# Antibody substitutions against a Metallibacterium RNA methyltransferase

The target is an RNA methyltransferase from Metallibacterium, or possibly one domain of it. The site is a surface of strands and adjoining loops, where hydrophobic side chains lie among polar and charged ones.

Target sequence: MCLGIPMQVVHGDEWSALCLADGSQRRVHMALVGAQDAGTWLLVQQDTAREVLSAAQAREIKQALAGVAAALRGETDLARYFGDLGSAPPRAPGH

Starting antibody Fv: VH: QVQLVQSGAEVKKPGSSVKVSCKASGYTITDYLIEWVRQAPGQGLEWMGIISLDADFIDYNQRFKGRVTITADESTSTAYMELSSLRSEDTAVYYCARSDVGKRLRFDLWGQGTLVTVSS VL: DIVMTQTPLSLSVTPGQPASISCRSSQSVPEINGKYLLHWYLQKPGQSPQLLIYEASNRFSGVPDRFSGSGSGTDFTLKISRVEAEDVGVYYCMQISSSTSTFGQGTKLEIK

This is the structural model for those sequences.
């Protein structure tokens, strides 16, 4: 499963952009969404921008991903799944 | 201690090429962007292009695309800008600069500049 | 193509007096997280440019508090509340777009 992660455009065109997530820079293929202004949020899956996100959508997805990462750190039975959170949105355990 | 040190001034003939180096010290070059800007005598600043080693990303100002090649060597912490088919209008000071996009800073550290003079 | 227009192009100021430099973009300046991608640089005589203000209004580390930036949309201003001799040089605004970084033509500040 590949998780989609929110990334922001730093620089690029309709084909390729430099994007930023959590201090990490990545080259992103832009053909599906076209050229986007600097600061635009994108849902990125396997280094490809799948759709444009609002700031609110990006925040919600980032919070969900952080919640799942935290849950995985707290459950020893799931240790074999650490670090393989790709581009599919995870579901947080119940609180 | 954190600095960008560029290669020395060059005098070139029209039609030749120049390659300017920009050595980073005191920080990890792959954590930041390197950008190139030039300034013709008595003129303003003109952005030329950008490289991220970590993202394997390079792009150029359309006005220079086809004549400019930007590269970097991670092992020597050095970026390079090569400008080909030189014209007298390319006489300028060429700067490299660092950008810390994680802190939303652009051109927060500049090299000392390299004067390239193109004359017969 | 984005055009960044600075006014005035040249400015002579008596020491201790305020200065104001305007920067207008031909298109709305992009935003990240509600912050405009509009920056200000100073190039002192014989030196490389240095960052002063980022995201329209944030002072870069080590920049004196007499420098301030403001503005929105297409119109931005750099103010110096009390000009000092060390403030001489050329001031540039710069906008970041997705495909390029565009500088204004510069404003030369001199002391009377």
């Amino acid at each position: 499963m590949c998780l989609g992660i929110p990334m922001q455009v730093v620089h690029g065109d309709e084909w390729s952009a430099l994007c930023l997530a959590d201090g990490s820079q990545r080259r992103v293929h832009m053909a599906l969404v076209g050229a986007q202004d600097a600061g635009t949020w994108l849902l990125v899956q396997q280094d490809t921008a799948r759709e444009v996100l609002s700031a609110a959508q990006a925040r919600e997805i980032k919070q969900a991903l952080a919640g799942v990462a935290a849950a995985l750190r707290g459950e020893t039975d799931l240790a074999r799944y650490f670090g393989d959170l790709g581009s599919a949105p995870p579901r947080a355990p119940g609180h | 201690q954190v600095q960008l040190v560029q290669s020395g001034a060059e005098v070139k003939k029209p039609g030749s090429s120049v390659k300017v180096s920009c050595k980073a010290s005191g920080y990890t070059i792959t954590d930041y962007l390197i950008e190139w800007v030039r300034q013709a005598p008595g003129q303003g600043l003109e952005w030329m292009g950008i490289i991220s080693l970590d993202a394997d990303f390079i792009d150029y100002n359309q006005r220079f695309k086809g004549r400019v090649t930007i590269t970097a060597d991670e092992s020597t912490s050095t970026a390079y800008m090569e400008l080909s088919s030189l014209r007298s209008e390319d006489t300028a000071v060429y700067y490299c600069a660092r950008s810390d996009v994680g802190k939303r800073l652009r051109f927060d550290l500049w090299g000392q500049g390299t004067l390239v003079t193109v004359s017969s | 193509d984005i055009v960044m227009t600075q006014t005035p192009l040249s400015l002579s100021v008596t020491p201790g007096q305020p200065a104001s430099i305007s920067c207008r973009s031909s298109q709305s300046v992009p935003e990240i997280n509600g912050k405009y991608l509009l920056h200000w640089y100073l190039q002192k005589p014989g030196q490389s440019p240095q960052l002063l203000i980022y995201e329209a209004s944030n002072r870069f580390s080590g920049v004196p508090d007499r420098f301030s930036g403001s503005g929105s949309g297409t119109d931005f201003t750099l103010k110096i509340s009390r000009v000092e001799a060390e403030d001489v040089g050329v001031y540039y605004c710069m906008q970041i777009s997705s495909s390029t970084s565009t500088f204004g033509q510069g404003t030369k500040l001199e002391i009377k």

Antibody residues are marked HC (heavy chain) or LC (light chain) and numbered sequentially along each chain, while unmarked residues belong to the target. Every structure and outcome here is a prediction, with no binding experiment behind it. Each variant is made from, and compared with, the best design so far, called the parent.

## HC L33V

HC Leu33, in CDR-H1, rests against Leu18. Does shortening it to valine improve or worsen predicted binding?

Neither; it looks neutral, and the parent stays. Valine only grazes Leu18 and Gln25, while a salt bridge appears between HC Asp56 and Arg27. A smaller hydrophobic side chain seems adequate here.

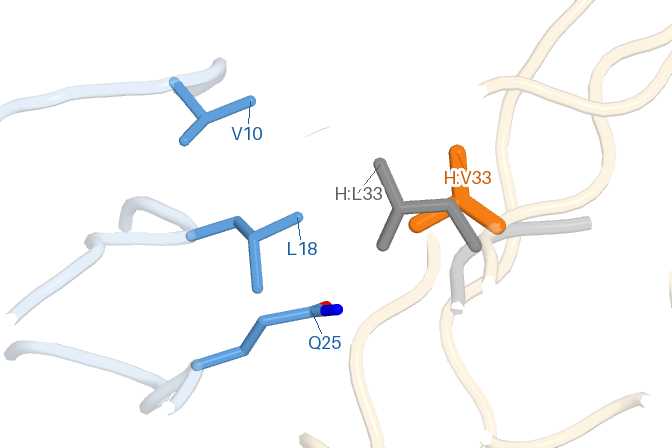
HC L33V is shown with the old side chain in gray, the new one in orange, and target residues Val10, Leu18 and Gln25 in blue. These views use one predicted model apiece and draw its polar contacts as dashes; the description keeps to bonds found in a majority of the models.

## HC A55D, LC I96R and LC S97N

HC Ala55 in CDR-H2 lies against Gln25 and Arg26. In CDR-L3, LC Ile96 brushes Val10, and LC Ser97 brushes Val10, His11 and Ala38. Would you keep this variant or drop it?

Keep it; predicted binding improves, and it becomes the parent. HC Asp55 hydrogen-bonds to Gln25 and packs against Leu18 and Arg27, while the new LC residues make only light contact. Packing grows around Val10 and Leu18, although HC Ser52 loses its hold on Leu18 and Gln25. An acid plausibly suits the neighborhood of Arg27, but the credit belongs to the substitutions as a group.

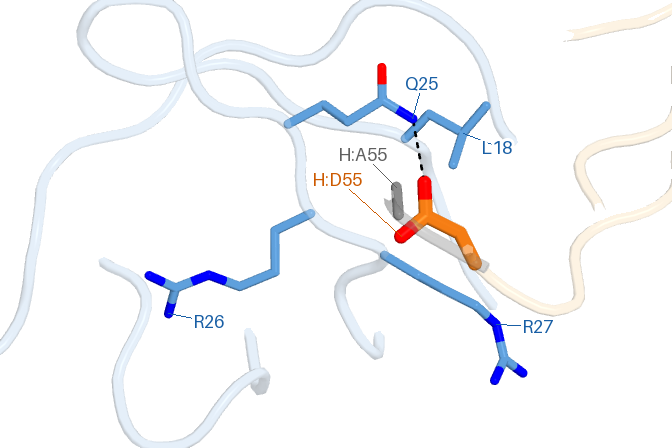
HC A55D is shown with Leu18, Gln25, Arg26 and Arg27.

## HC D55E, LC S98N and LC S99A

HC Asp55 bonds to Gln25. In CDR-L3, LC Ser98 hydrogen-bonds with His11, Gly12 and Gln36, and LC Ser99 skims His11 and Gly12. Do these substitutions undermine what the parent does well?

Yes, modelled binding weakens. HC Glu55 finds no lasting contact, LC Asn98 merely grazes Asp37 and Ala38, and LC Ala99 stays peripheral. A new salt bridge from HC Asp56 to Arg27 does not compensate. The longer side chains may fit poorly where short ones made hydrogen bonds.

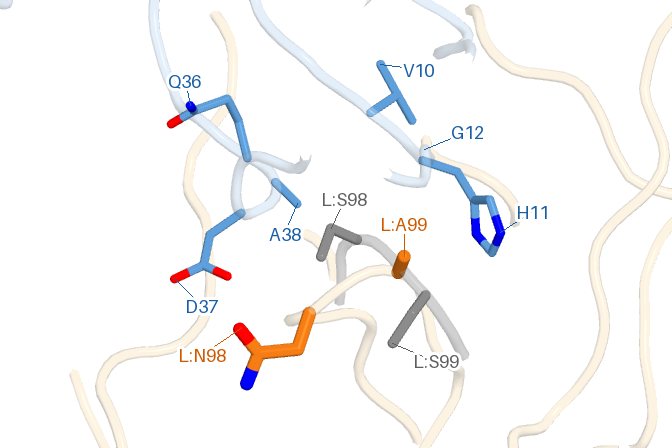
LC S98N and LC S99A are shown with His11, Gly12, Gln36, Asp37 and Ala38.

## HC L33F, HC F57Y and HC V101H

HC Leu33 now just reaches Leu18. HC Phe57 in CDR-H2 covers His11, Ser16, Leu18 and Arg27, and HC Val101 in CDR-H3 sits among Val10, Leu18, Leu20 and Gln25. How does enlarging all three look for binding?

Very poor; predicted binding deteriorates sharply, and no reliable bound arrangement emerges. Added bulk and polarity may disrupt the hydrophobic packing, though no single substitution can be blamed.

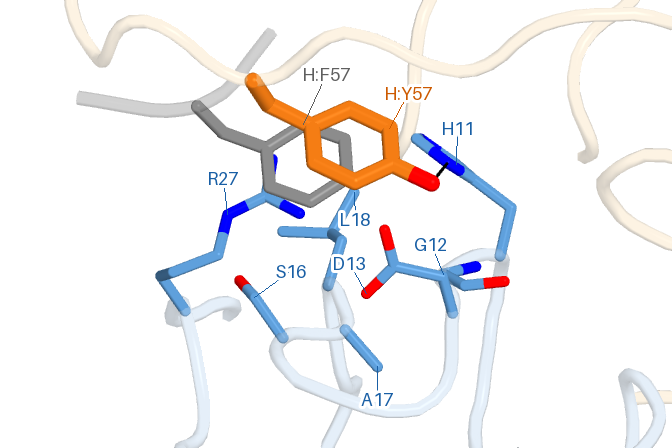
HC F57Y is shown with His11, Ser16, Ala17, Leu18 and Arg27.

## LC I32V

LC Ile32, in CDR-L1, presses on Gln8 and Val10. Is the valine variant predicted to bind more strongly than the parent?

No, far more weakly, and its placement on the target is uncertain. Valine is only one carbon smaller, and the contacts do not explain so large an effect in this parent.

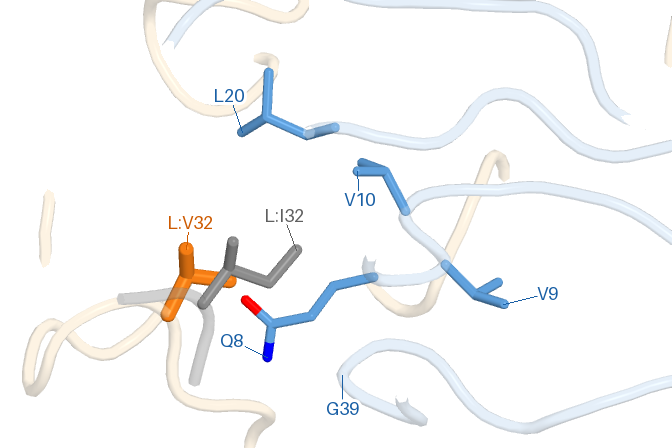
LC I32V is laid onto the parent's pose beside Gln8, Val10 and Gly39.

## LC P30M

LC Pro30, also in CDR-L1, leans on Ala38. Is methionine tolerated without loss of affinity?

No, much of the predicted affinity is lost, and the complex cannot be modelled with confidence. Proline restricts the backbone, so a long, flexible replacement may unsettle the loop as well as the fit against Ala38.

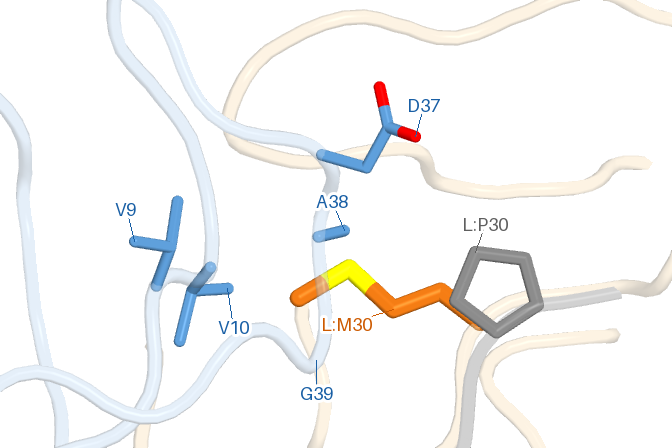
LC P30M is laid onto the parent's pose near Asp37, Ala38 and Gly39.

## HC V101T

HC Val101 nestles against Val10, Leu18, Leu20 and Gln25. Does threonine improve or worsen computed binding?

It worsens it greatly, leaving no dependable pose. Threonine has nearly valine's shape but trades a methyl for a hydroxyl, which suggests that this patch penalizes burying a polar group.

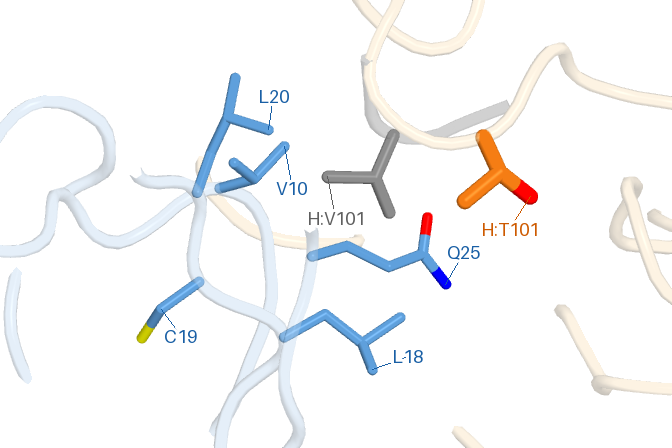
HC V101T is overlaid on the parent's pose with Val10, Leu18, Leu20 and Gln25.

## HC D100T, LC P30W and LC N33S

HC Asp100 in CDR-H3 grazes Gln25. In CDR-L1, LC Pro30 meets Ala38 and the backbone of LC Asn33 bonds to Gln8. Would you keep this variant or drop it?

Drop it; predicted binding suffers badly, with no trustworthy complex to inspect. Losing the proline is a reasonable suspect given LC P30M, but the other substitutions may contribute.

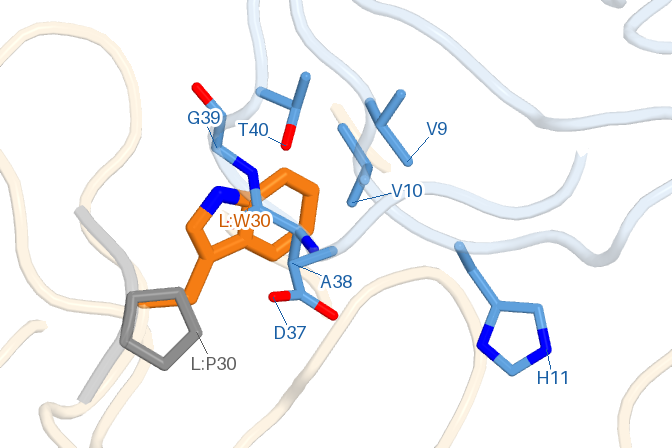
LC P30W is overlaid on the parent's pose with Val10, Asp37, Ala38 and Gly39.

## LC S99R

LC Ser99 makes only glancing contact with His11 and Gly12. Does arginine undermine the parent's interface?

No, it builds on it: predicted binding improves, and this variant becomes the parent. LC Arg99 reaches Asp13 and lies against it. A long, positive side chain probably suits this acidic loop, which also holds Glu14.

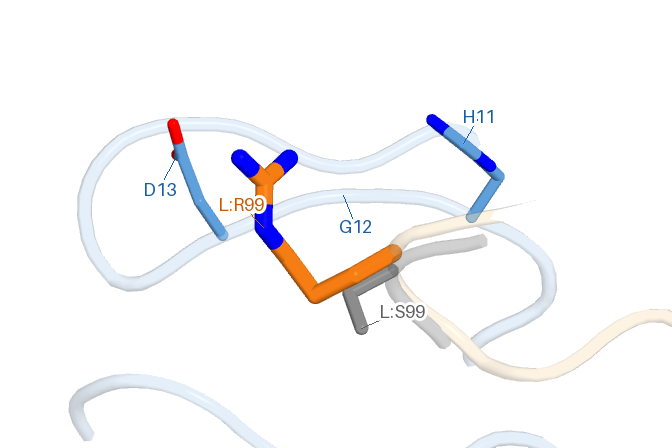
LC S99R is shown with His11, Gly12 and Asp13.

## HC S52D, HC D100E and LC R99S

HC Ser52 in CDR-H2 and HC Asp100 both skim Gln25, while LC Arg99 meets Asp13. How does this combination look for binding?

Poor; modelled binding declines. HC Asp52 gains a hydrogen bond to Gln25, but HC Glu100 has no stable partner and LC Ser99 falls short of Asp13. Giving up the arginine likely explains at least part of the loss.

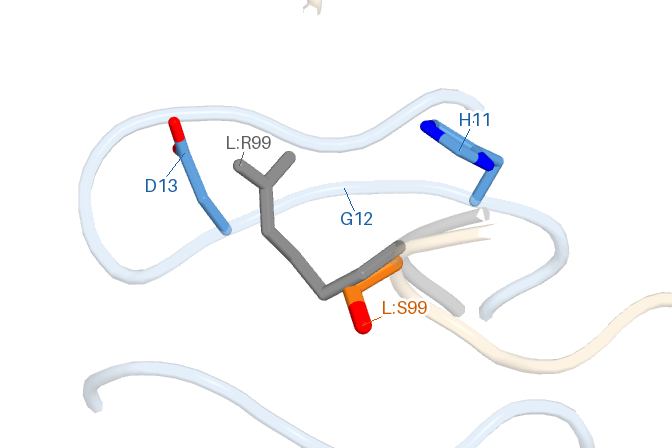
LC R99S is shown with His11, Gly12 and Asp13.

## LC R99T

LC Arg99 rests on Asp13 in the parent. Does threonine make a stronger predicted binder?

No, a much weaker one, without a well-defined pose. Lost reach and charge may matter, but serine lacks both and still allows a defined complex. Threonine's branching next to the backbone may impose a further cost.

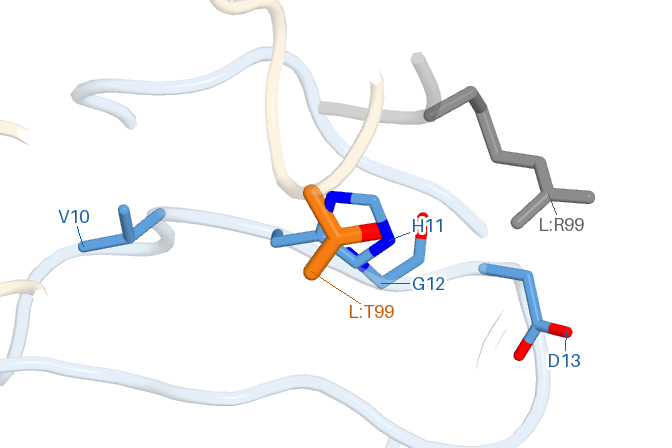
LC R99T is laid onto the parent's pose beside His11, Gly12 and Asp13.

## LC I32Y

In this parent, LC Ile32 sits against Val10. Is tyrosine tolerated without loss of affinity?

No, computed affinity falls steeply, and the binding geometry is unresolved. A large aromatic ring may be hard to accommodate between CDR-L1 and the target strand.

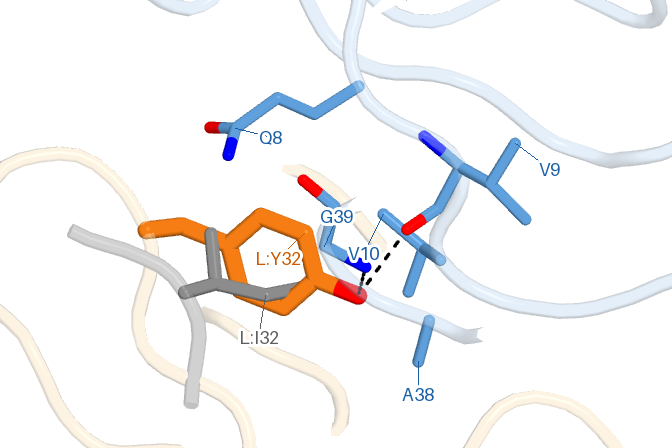
LC I32Y is shown with Gln8, Val10, Ala38 and Gly39.

## HC G102M

HC Gly102, in CDR-H3, lightly touches Leu20. Does methionine improve or worsen predicted binding?

Neither, so the parent is retained. Methionine spreads over Leu20, Gly23 and Ser24, and LC Ile32 and LC Asn33 pick up contacts with Gln8. The added contacts bring no clear benefit, perhaps because ordering a flexible side chain offsets them.

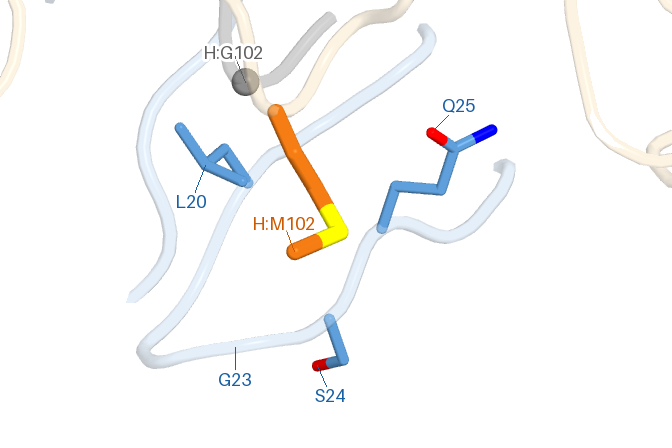
HC G102M is shown with Leu20, Gly23, Ser24 and Gln25.

## HC I50S

HC Ile50, in CDR-H2, packs against His11. Would you keep the serine variant or drop it?

Drop it; binding is expected to suffer greatly, and no convincing pose remains. Small, polar serine probably removes part of the nonpolar surface supporting the histidine ring.

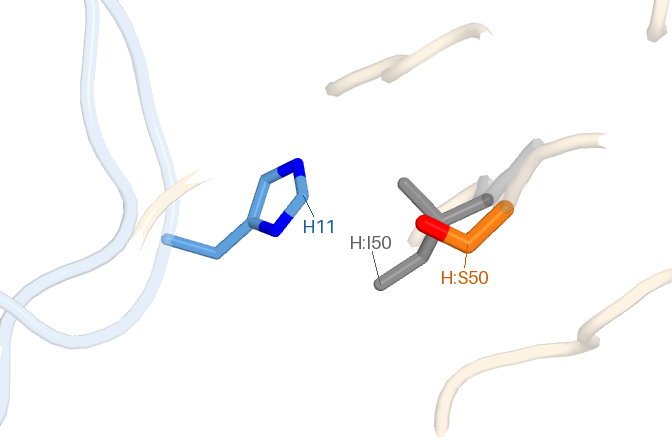
HC I50S is overlaid on the parent's pose beside His11.

## HC F57I, LC I32S and LC S98D

HC Phe57 spans His11, Ser16, Ala17, Leu18 and Arg27. LC Ile32 meets Val10, and LC Ser98 bonds with His11, Gly12 and Gln36 while lying against Asp37. Do these substitutions undermine the parent?

Yes, severely, in a prediction that offers no settled complex. Reduced packing and a new negative charge beside Asp37 are both plausible causes, but their effects cannot be separated.

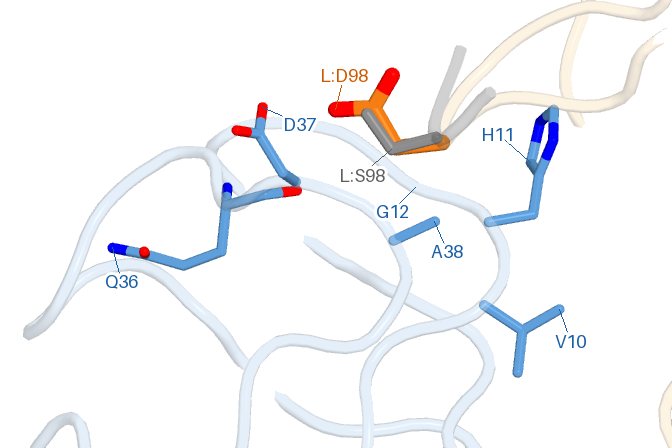
LC S98D is laid onto the parent's pose with His11, Gly12, Gln36 and Asp37.

## HC L33S

HC Leu33 only brushes Leu18 and Gln25. How does serine look for binding?

Poor; predicted binding weakens. Serine makes no persistent contact, and HC Ile50 loses its packing against His11, although LC Ile32 gains Gln8. Since valine is neutral in the starting design, a modest hydrophobic residue here may serve mainly to support its neighbors.

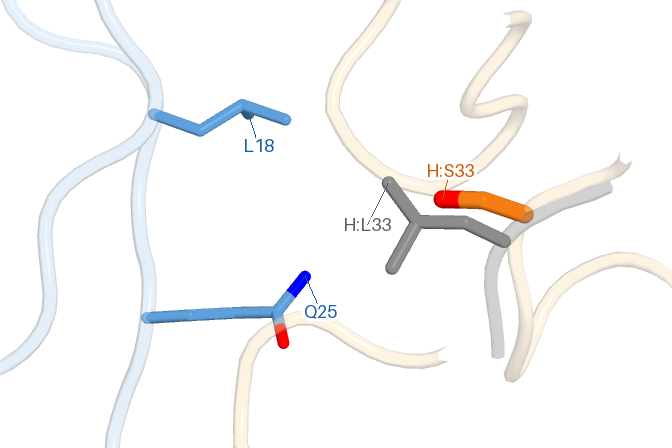
HC L33S is shown with Leu18 and Gln25.

## HC D55A, HC F57Y and LC R99S

HC Asp55 bonds to Gln25 and Arg27, HC Phe57 covers the surface around His11 and Leu18, and LC Arg99 meets Asp13. Is this variant predicted to bind more strongly than the parent?

No, far more weakly, and it cannot be placed reliably. It reverses substitutions from earlier improved variants and adds a hydroxyl to a closely packed ring. Any of these could hurt, and HC F57Y is not tested alone.

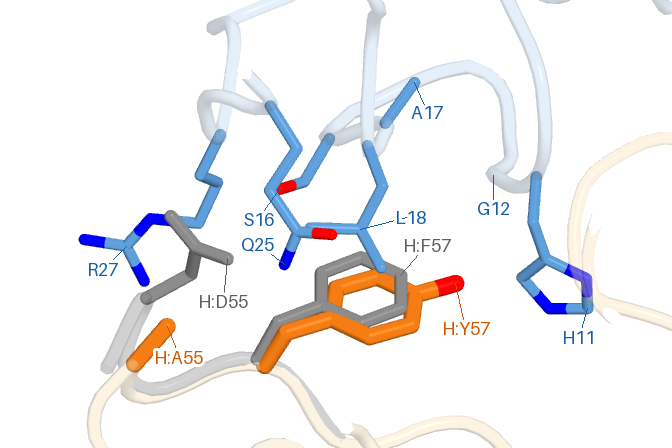
HC F57Y and HC D55A are overlaid on the parent's pose with His11, Leu18, Gln25 and Arg27.

## HC G102R, HC R104L and LC I32V

In CDR-H3, HC Gly102 skims Leu20 and HC Arg104 has no regular target contact. LC Ile32 lies against Val10. Is this combination tolerated without loss of affinity?

Yes, and predicted affinity even improves greatly, so all three substitutions are kept. HC Arg102 hydrogen-bonds to the Gly23 backbone, HC Leu104 grazes Val10 and Leu20, and LC Val32 packs against Gln8 and Val10. The backbones of LC Glu31 and LC Asn33 gain bonds to Gln8, while that of LC Ser98 loses its bonds to His11 and Gly12.

Exchanging a charge for leucine near the hydrophobic patch may help, as may the bond to Gly23, but neither is isolated. LC I32V is strongly unfavorable alone in an earlier parent, so its effect appears to depend on the surrounding sequence.

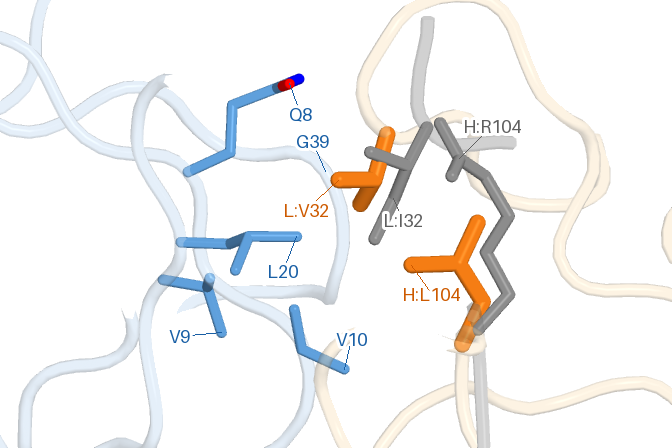
LC I32V and HC R104L are shown with Gln8, Val10, Leu20 and Gly39.

## Which design ranks best overall?

That last variant does, with a confidently modelled interface and far better predicted binding than the start. It carries HC A55D, HC G102R and HC R104L, together with LC I32V, LC I96R, LC S97N and LC S99R.

Final sequence: VH: QVQLVQSGAEVKKPGSSVKVSCKASGYTITDYLIEWVRQAPGQGLEWMGIISLDDDFIDYNQRFKGRVTITADESTSTAYMELSSLRSEDTAVYYCARSDVRKLLRFDLWGQGTLVTVSS VL: DIVMTQTPLSLSVTPGQPASISCRSSQSVPEVNGKYLLHWYLQKPGQSPQLLIYEASNRFSGVPDRFSGSGSGTDFTLKISRVEAEDVGVYYCMQRNSRTSTFGQGTKLEIK

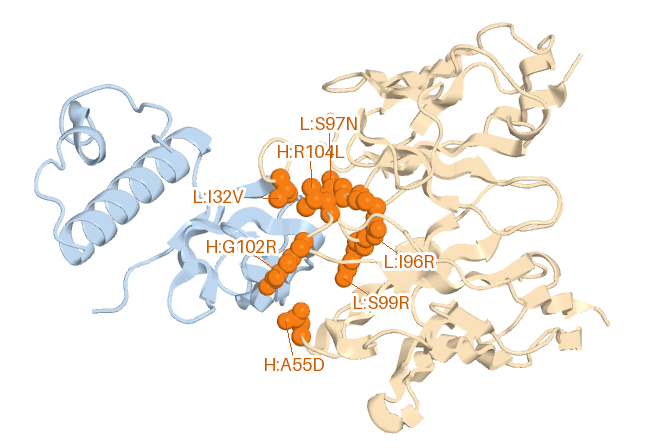
The final complex is shown with the target in pale blue, the antibody in pale orange, and side chains that differ from the start as orange spheres.

## What does this target want from a binder?

The predictions favor a compact, nonpolar center. HC Val101 covers Val10 and Leu18, with HC Leu105 and a small aliphatic residue at LC 32 also meeting Val10. His11 lies against framework HC Trp47, HC Ile50 and HC Phe57, and hydrogen-bonds to HC Asp59.

Around that center, they favor polar groups of suitable reach. Short side chains serve at HC Asp55, facing Gln25 and Arg27, and at LC Asn97 and LC Ser98, facing Asp37 and Gly12 respectively. Longer ones reach the edges: LC Arg99 forms salt bridges with Asp13 and Glu14 in the final model, and HC Arg102 bonds to Gly23. CDR-L1 does best with LC Pro30 against Ala38 and its backbone bonded to Gln8.

The predictions disfavor polar replacements at HC 33, HC 50 and HC 101, a bulky ring at LC 32, and the loss of LC Pro30 or LC Arg99. Lengthening HC Asp55 or LC Ser98 also looks risky, although that evidence comes only from combined substitutions.